The target was 4-carboxymuconolactone decarboxylase from Pseudomonadota.

Target sequence: MVDISDLHARGLRRRQKMFGEGDVAKRMAAAGDFGTPLQDIINAYVYGDVWERSGLSDQIRSLVMLGITAASSKPAEFRVHAKGALANGCTAAQVQDVLLLVAMYCGIPAAIETSKIAAEVFGDAPPEG

Starting binder sequence: NNFKSPEDVLEAVKKLREAAKHIKDPEEKKKAVKAYEKVADEIAEYLDKLEEEFYELSPKHGQWSPEAIKVFLQFMEVLFALVQLRRAIRALKQ

Here is the predicted structure of the unmutated complex.
Amino acid sequence: MVDISDLHARGLRRRQKMFGEGDVAKRMAAAGDFGTPLQDIINAYVYGDVWERSGLSDQIRSLVMLGITAASSKPAEFRVHAKGALANGCTAAQVQDVLLLVAMYCGIPAAIETSKIAAEVFGDAPPEG
Amino acid sequence: NNFKSPEDVLEAVKKLREAAKHIKDPEEKKKAVKAYEKVADEIAEYLDKLEEEFYELSPKHGQWSPEAIKVFLQFMEVLFALVQLRRAIRALKQ
Repeated sequence: MVDISDLHARGLRRRQKMFGEGDVAKRMAAAGDFGTPLQDIINAYVYGDVWERSGLSDQIRSLVMLGITAASSKPAEFRVHAKGALANGCTAAQVQDVLLLVAMYCGIPAAIETSKIAAEVFGDAPPEG
Repeated sequence: NNFKSPEDVLEAVKKLREAAKHIKDPEEKKKAVKAYEKVADEIAEYLDKLEEEFYELSPKHGQWSPEAIKVFLQFMEVLFALVQLRRAIRALKQ
């Protein structure tokens, strides 16, 4: 394990806030010994640096990640970031607008696939009153 | 499932969401949840039909026809309405 002290600790806290401690622990455990160095880099630099930057709000960064994962045909990562977008306060309407852009610029089938994933994530969310 | 158009779905969901605001009795909530879940299943079936219709409208020269794009936009509208209905069902279960 790479010792990436302050960045790693900050990144892990943010990742857990966005995705839940249980889900983060499962993902890190699934990486095993082979994948642990990458998980340390992800915690430190993706979540400890990139996600801590102020140029985009957390909501906007989540919407950008949904566009990226939908356009790159990564449905497992799209589902992860749909949960993160919900945790960061994105609305179903905002996600729908992102997926309309994906449909027009990247392909309608990709948007259909990811829209069904988003509908599951946002349809199962607790009511916000 | 008797939905004939996306507008039928949108109107049904609008009515069900409005009615849900006035249901306070726990037994009425349980009945409403069962009824609303059946409607949600019917909407999901209608979505499957829209998706099938979209893929039956083959692209020409690598481009989707205006008809295919219209069906896709209807699919997105209906899917959004389904999300709103499922959230209303969640609210009734509390």

All structures and effects described here were computed, not measured, with each effect resting on how a structure prediction model rated the interface.

The starting design served as the template, the best design so far against which a variant was compared. The first variant combined Glu51→Asp, in the binder's second helix, with Trp64→Leu, in the loop that follows it. Glu51 had rested against target Ile112 and formed a salt bridge with target Lys116, while Trp64 had no consistent partner. The pair was predicted to be highly deleterious. The model could no longer place the binder reliably. Aspartate keeps the charge but is one methylene shorter and may have fallen short of the lysine, although the two substitutions could not be judged separately.

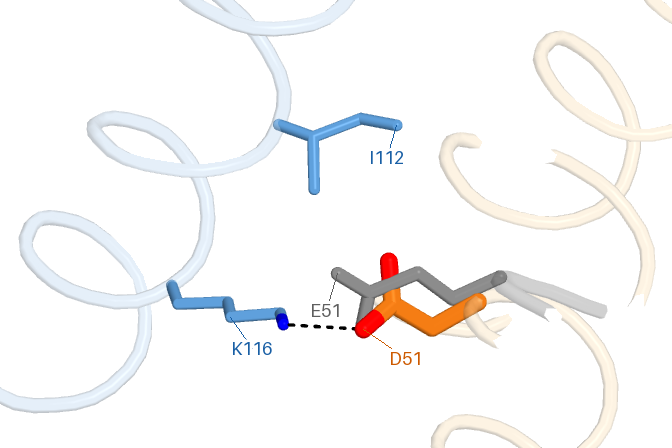
Binder Glu51→Asp beside target Ile112 and Lys116, with the old side chain in gray, the new one in orange and target residues in blue. Here and below, any dashes link polar atoms that lie close in one sampled model; a bond that most other predictions lack is treated as absent in the text.

Phe72→Trp enlarged a ring in the binder's third helix that lay among target Leu100, Ala103, Met104, Ile108, Ala111 and Ile112. This variant was expected to be a weaker binder. Its position on the target was uncertain, so no new contacts could be assigned. A hydrophobic site that closely surrounds a phenyl ring may have little room for the larger indole.

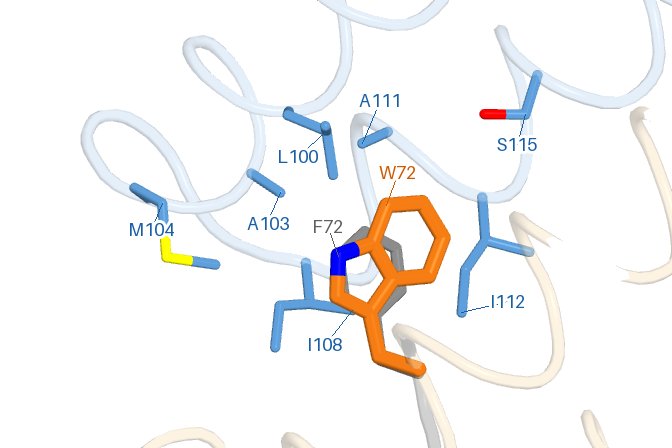
Binder Phe72→Trp among target Leu100, Ala103, Met104, Ile108, Ala111, Ile112 and Ser115.

Glu51→Ser, made alone, replaced the glutamate that met target Ile112 and Lys116 with a small, uncharged residue. It was predicted to impair binding severely, and no dependable arrangement of the complex emerged. Glutamate can lay its methylenes against a hydrophobic neighbor while offering its carboxylate to a lysine. Serine has neither the reach nor the charge, which probably accounted for the loss.

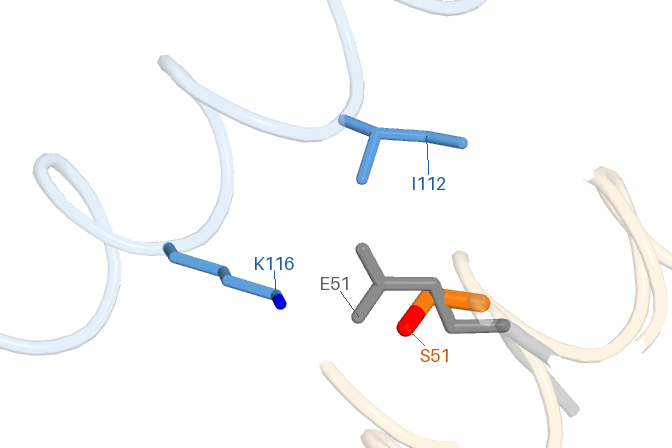
Binder Glu51→Ser with target Ile112 and Lys116.

One turn along the second helix, Tyr55→Gly removed a side chain that had leaned on target Pro109. The variant was inferior by the score, and its docking was poorly defined. Aromatic rings pack favorably against proline, and glycine offers no replacement surface. Its flexibility may also have weakened the helix.

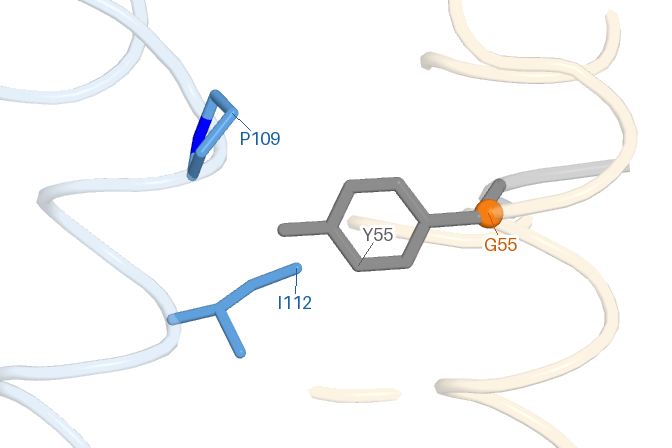
Binder Tyr55→Gly near target Pro109 and Ile112.

Two conservative substitutions were then combined: Tyr55→Phe, at the contact with target Pro109, and Val83→Ile, where the third helix met target Ala119 and Phe122. Together they were predicted to be damaging. The model did not settle on a binding geometry. Loss of the hydroxyl or crowding by the extra carbon could have been responsible, and the result did not distinguish between them.

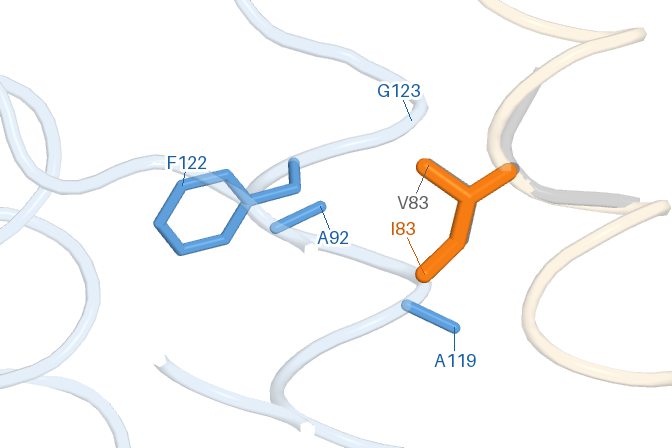
Binder Val83→Ile with target Ala92, Ala119, Phe122 and Gly123.

Arg87→Gln altered a residue late in the third helix that had only brushed target Phe122, Gly123, Pro126, Pro127 and Glu128. The substitution was predicted to improve binding, and the variant became the template. Gln87 formed a hydrogen bond to the backbone of Phe122 and settled against Pro127. Where a helix ends, as the target's does here, backbone groups are left available for polar partners, and the shorter amide probably reached one more neatly than the long, flexible arginine.

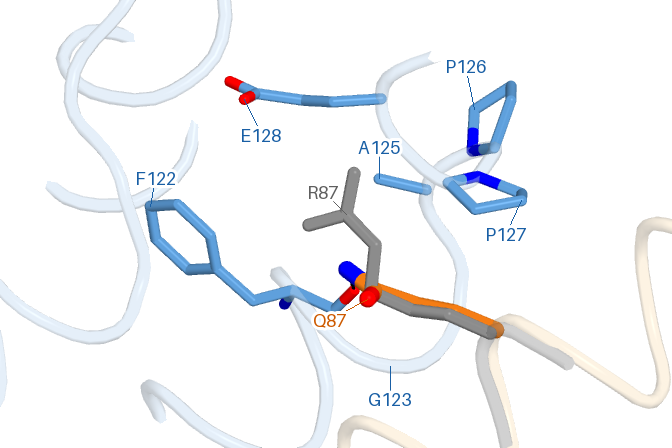
Binder Arg87→Gln beside target Phe122, Gly123 and Ala125 through Glu128.

On this template, Phe54→Leu exchanged the second-helix ring that covered target Ile108 and Ile112 for an aliphatic side chain. The variant was expected to be a much weaker binder, and it could not be positioned with confidence. Hydrophobicity alone appeared insufficient, perhaps because spanning the isoleucines required the breadth of an aromatic ring.

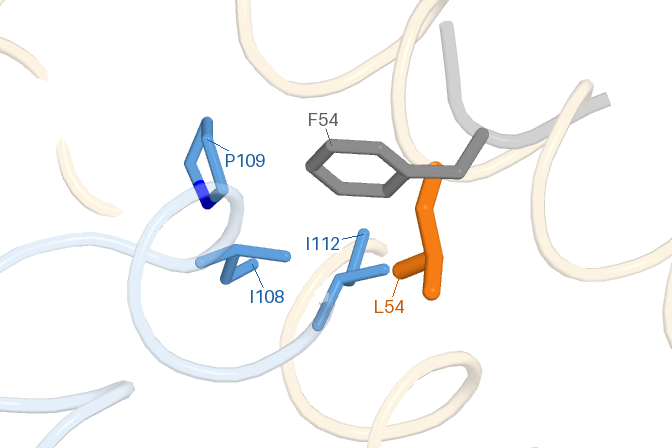
Binder Phe54→Leu with target Ile108, Pro109 and Ile112.

Tyr55→Arg introduced a positive charge where the tyrosine, in the current template, touched both Pro109 and Ile112 of the target. The change was predicted to be strongly deleterious. Arg55 kept neither contact and lay close to target Lys116. Repulsion between like charges probably compounded the loss of aromatic packing.

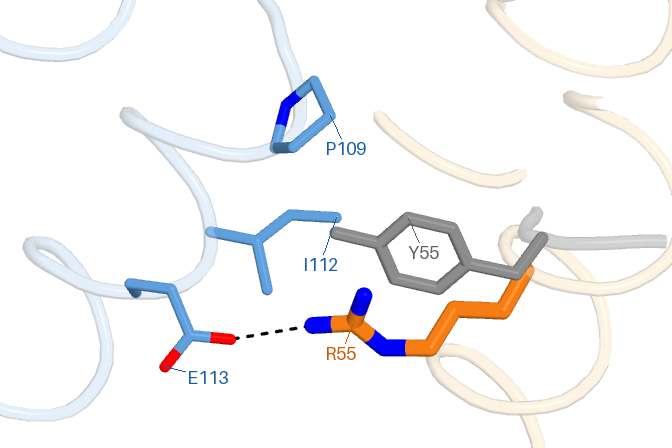
Binder Tyr55→Arg near target Pro109, Ile112 and Glu113.

Phe72→Tyr and Phe75→Gln together added polarity to the third helix. Phe72 had occupied the hydrophobic site lined by target residues from Leu100 to Ile112, and Phe75 had lain against target Ile112 and Lys116. By the score, this variant was far inferior. No trustworthy model of the complex was obtained. Burying a hydroxyl without a partner and exchanging a ring for an amide could each be costly, but their shares were unresolved.

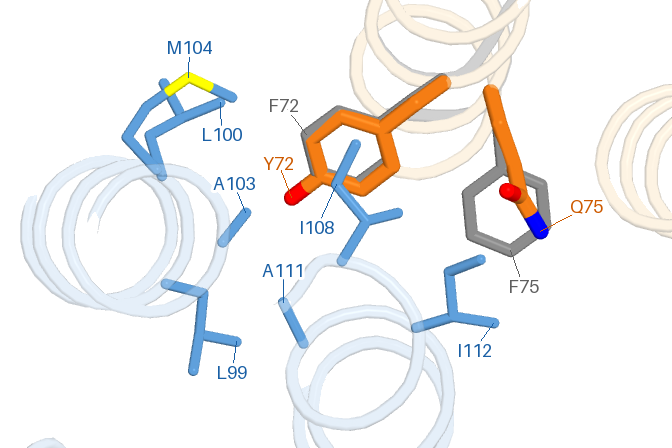
The binder's Phe72→Tyr, Phe75→Gln variant with target Leu99, Leu100, Ala103, Met104, Ile108, Ala111 and Ile112.

Leu73→Phe enlarged a neighboring third-helix residue that had only grazed target Leu100. It was predicted to impair binding. Phe73 did make firmer contact with Leu100, but binder Trp64, which in this template rested on target Ile108, lost that contact. The added bulk may have shifted the binder enough to cost more in the loop than it gained locally.

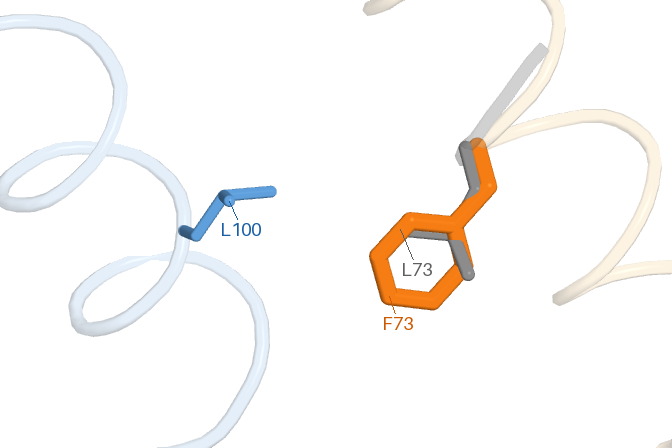
Binder Leu73→Phe beside target Leu100.

Glu77→Asp shortened an acidic side chain in the third helix that had marginal contact with target Gln96. The substitution was predicted to be very damaging. Asp77 touched Gln96 just as lightly, so the contacts did not explain the result. Aspartate's lower helix propensity was one possible cause.

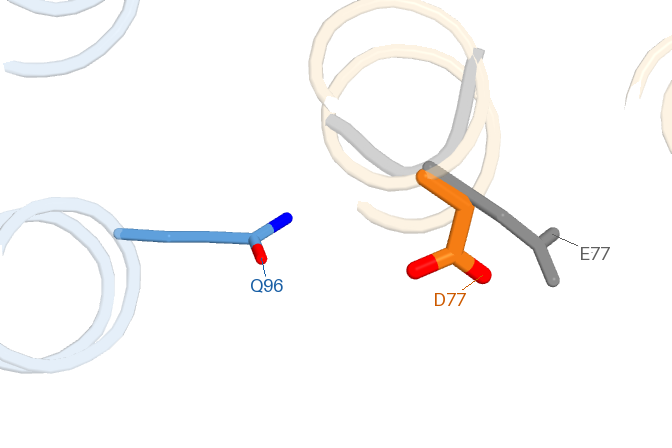
Binder Glu77→Asp beside target Gln96.

Phe54→Tyr was paired with Trp64→Tyr. Phe54 had covered target Ile108 and Ile112, while Trp64, in this template, hydrogen-bonded to the backbone of target Ala103 and lay against Met104 and Ile108. The combination was predicted to be beneficial, and both substitutions were carried forward. Each tyrosine preserved its predecessor's interactions, and binder Gln63 gained contact with Ile108. Like tryptophan, tyrosine joins an aromatic face to a hydrogen-bond donor, and its smaller ring may have let the loop sit closer. Neither substitution could be credited individually.

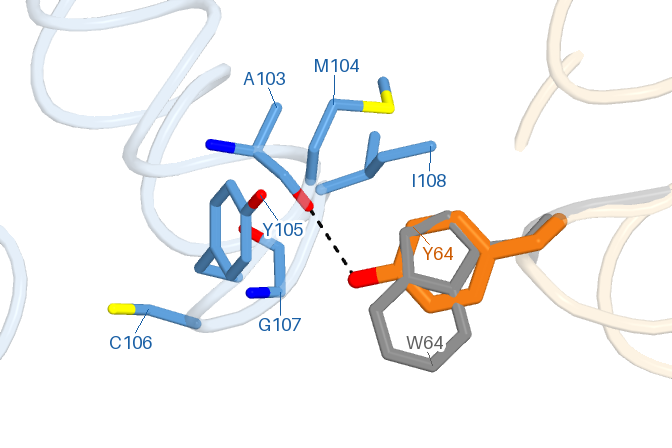
Binder Trp64→Tyr beside target residues Ala103 through Ile108.

Gln84→Tyr placed a ring at a third-helix position that had no regular contact with the target. The resulting design was expected to be a stronger binder and replaced the template. Tyr84 packed against target Ala92, although binder Met76 lost a backbone hydrogen bond with target Gln96 and binder Phe80 lost touch with target Ala93. A broad ring can cover the exposed surface around a small alanine, and this gain apparently outweighed the losses.

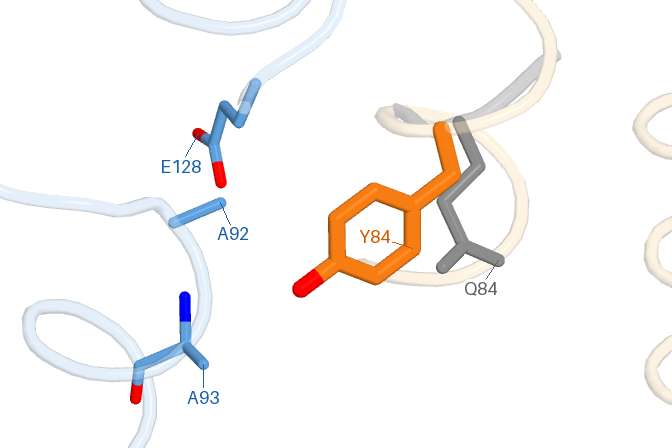
Binder Gln84→Tyr with target Ala92, Ala93 and Glu128.

Tyr84→Met then substituted a flexible chain for the ring on target Ala92. This was predicted to be deleterious. Met84 scarcely reached the alanine, and binder Gln87 lost a contact with target Pro126, even though the Met76 hydrogen bond and the Phe80 contact with Ala93 returned. Taken with the glutamine result, this suggested that a rigid ring on Ala92 mattered more than those interactions.

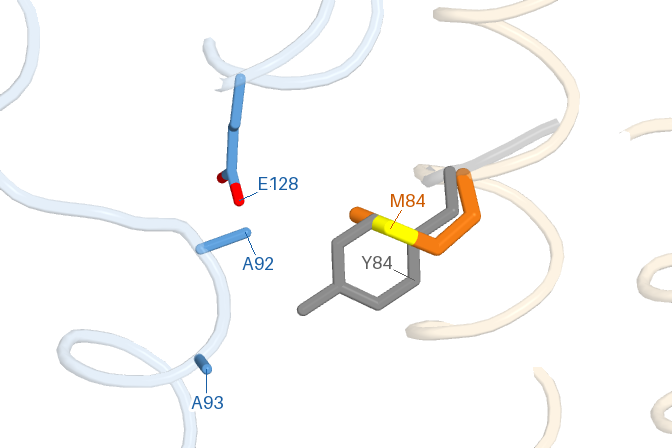
Binder Tyr84→Met with target Ala92, Ala93 and Glu128.

Tyr55→Ile put a branched hydrophobic residue in place of the ring that touched target Pro109 and Ile112. The score placed the variant below the template. Ile55 found no lasting partner, and binder Glu51 also lost its contact with Ile112. Isoleucine was probably too short to cross the gap, consistent with a need for tyrosine's reach at this position.

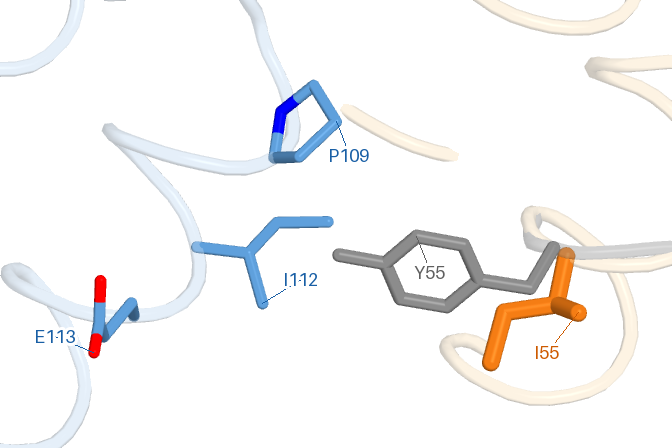
Binder Tyr55→Ile near target Pro109, Ile112 and Glu113.

Tyr54→Phe restored the original ring over target Ile108 and Ile112, and was accompanied by Ala88→Thr at a third-helix position that just skimmed target Pro127. The pair was predicted to be neutral, and the template was retained. Phe54 covered the same isoleucines and Thr88 remained peripheral, while binder Gln63 lost its packing against Ile108. Unless the substitutions offset each other, the hydroxyl at position 54 contributed little, pointing to the ring as the important feature.

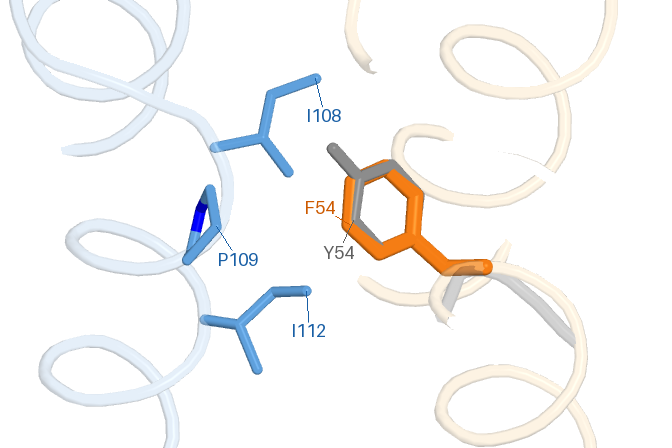
Binder Tyr54→Phe with target Ile108, Pro109 and Ile112.

Glu51→Pro replaced the glutamate that packed against target Ile112 and paired with Lys116, and which in this template also lay near the like-charged target Glu113. A weaker binder was expected from this change. Pro51 made only glancing contact with Lys116, and binder Met76 lost target Ser115, although binder Arg90 gained a hydrogen bond to the backbone of target Gly123. Relief of any repulsion from Glu113 apparently did not repay the lost salt bridge and packing, and proline may also have distorted the helix.

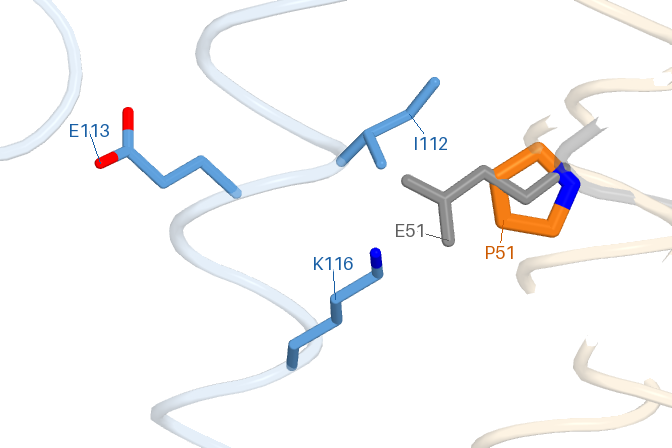
Binder Glu51→Pro with target Ile112, Glu113 and Lys116.

The best design overall carried Phe54→Tyr, Trp64→Tyr, Gln84→Tyr and Arg87→Gln. It was far superior to the starting design by the score, and its interface was predicted with confidence.

Final binder sequence: NNFKSPEDVLEAVKKLREAAKHIKDPEEKKKAVKAYEKVADEIAEYLDKLEEEYYELSPKHGQYSPEAIKVFLQFMEVLFALVYLRQAIRALKQ

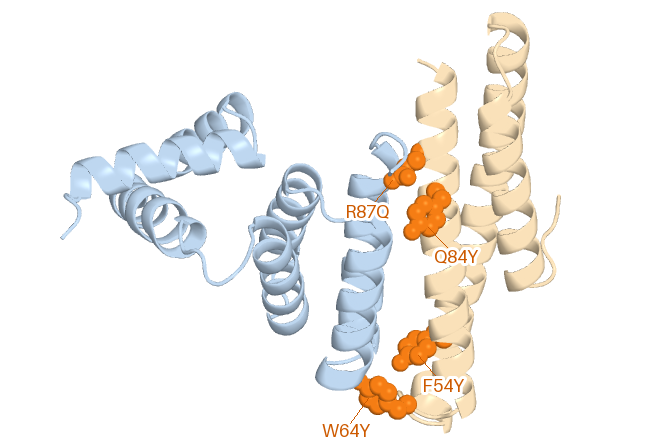
The final complex, with the target in pale blue, the binder in pale orange and the side chains that differ from the start as orange spheres.

For this target, the predictions favored aromatic coverage of the hydrophobic surface running from Leu100 to Ile112. On the binder, that meant phenylalanine at position 72 in the central site, phenylalanine or tyrosine at 54 over Ile108 and Ile112, and tyrosine at 55 against Pro109. Glutamate at 51 supplied the length and charge suited to target Lys116. In the binder's loop, Tyr64 combined packing with hydrogen bonds to the backbone of target Ala103 and Gly107, while Gln63 bonded to that of Ile108. Binder Phe75, Met76, Leu79, Phe80 and Val83 continued the nonpolar face along the third helix, though none was varied alone. Farther along, the predictions favored tyrosine at 84 over target Ala92 and glutamine at 87 to engage the backbone of target Phe122, with binder Arg90 bonding to the backbone of Asp124.

The predictions disfavored extra bulk at binder positions 72 and 73, nonaromatic replacements at 54, 55 and 84, positive charge near target Lys116, and shortening of Glu51 or Glu77. The Glu77 result showed that even a side chain with little visible contact could not be assumed free to change.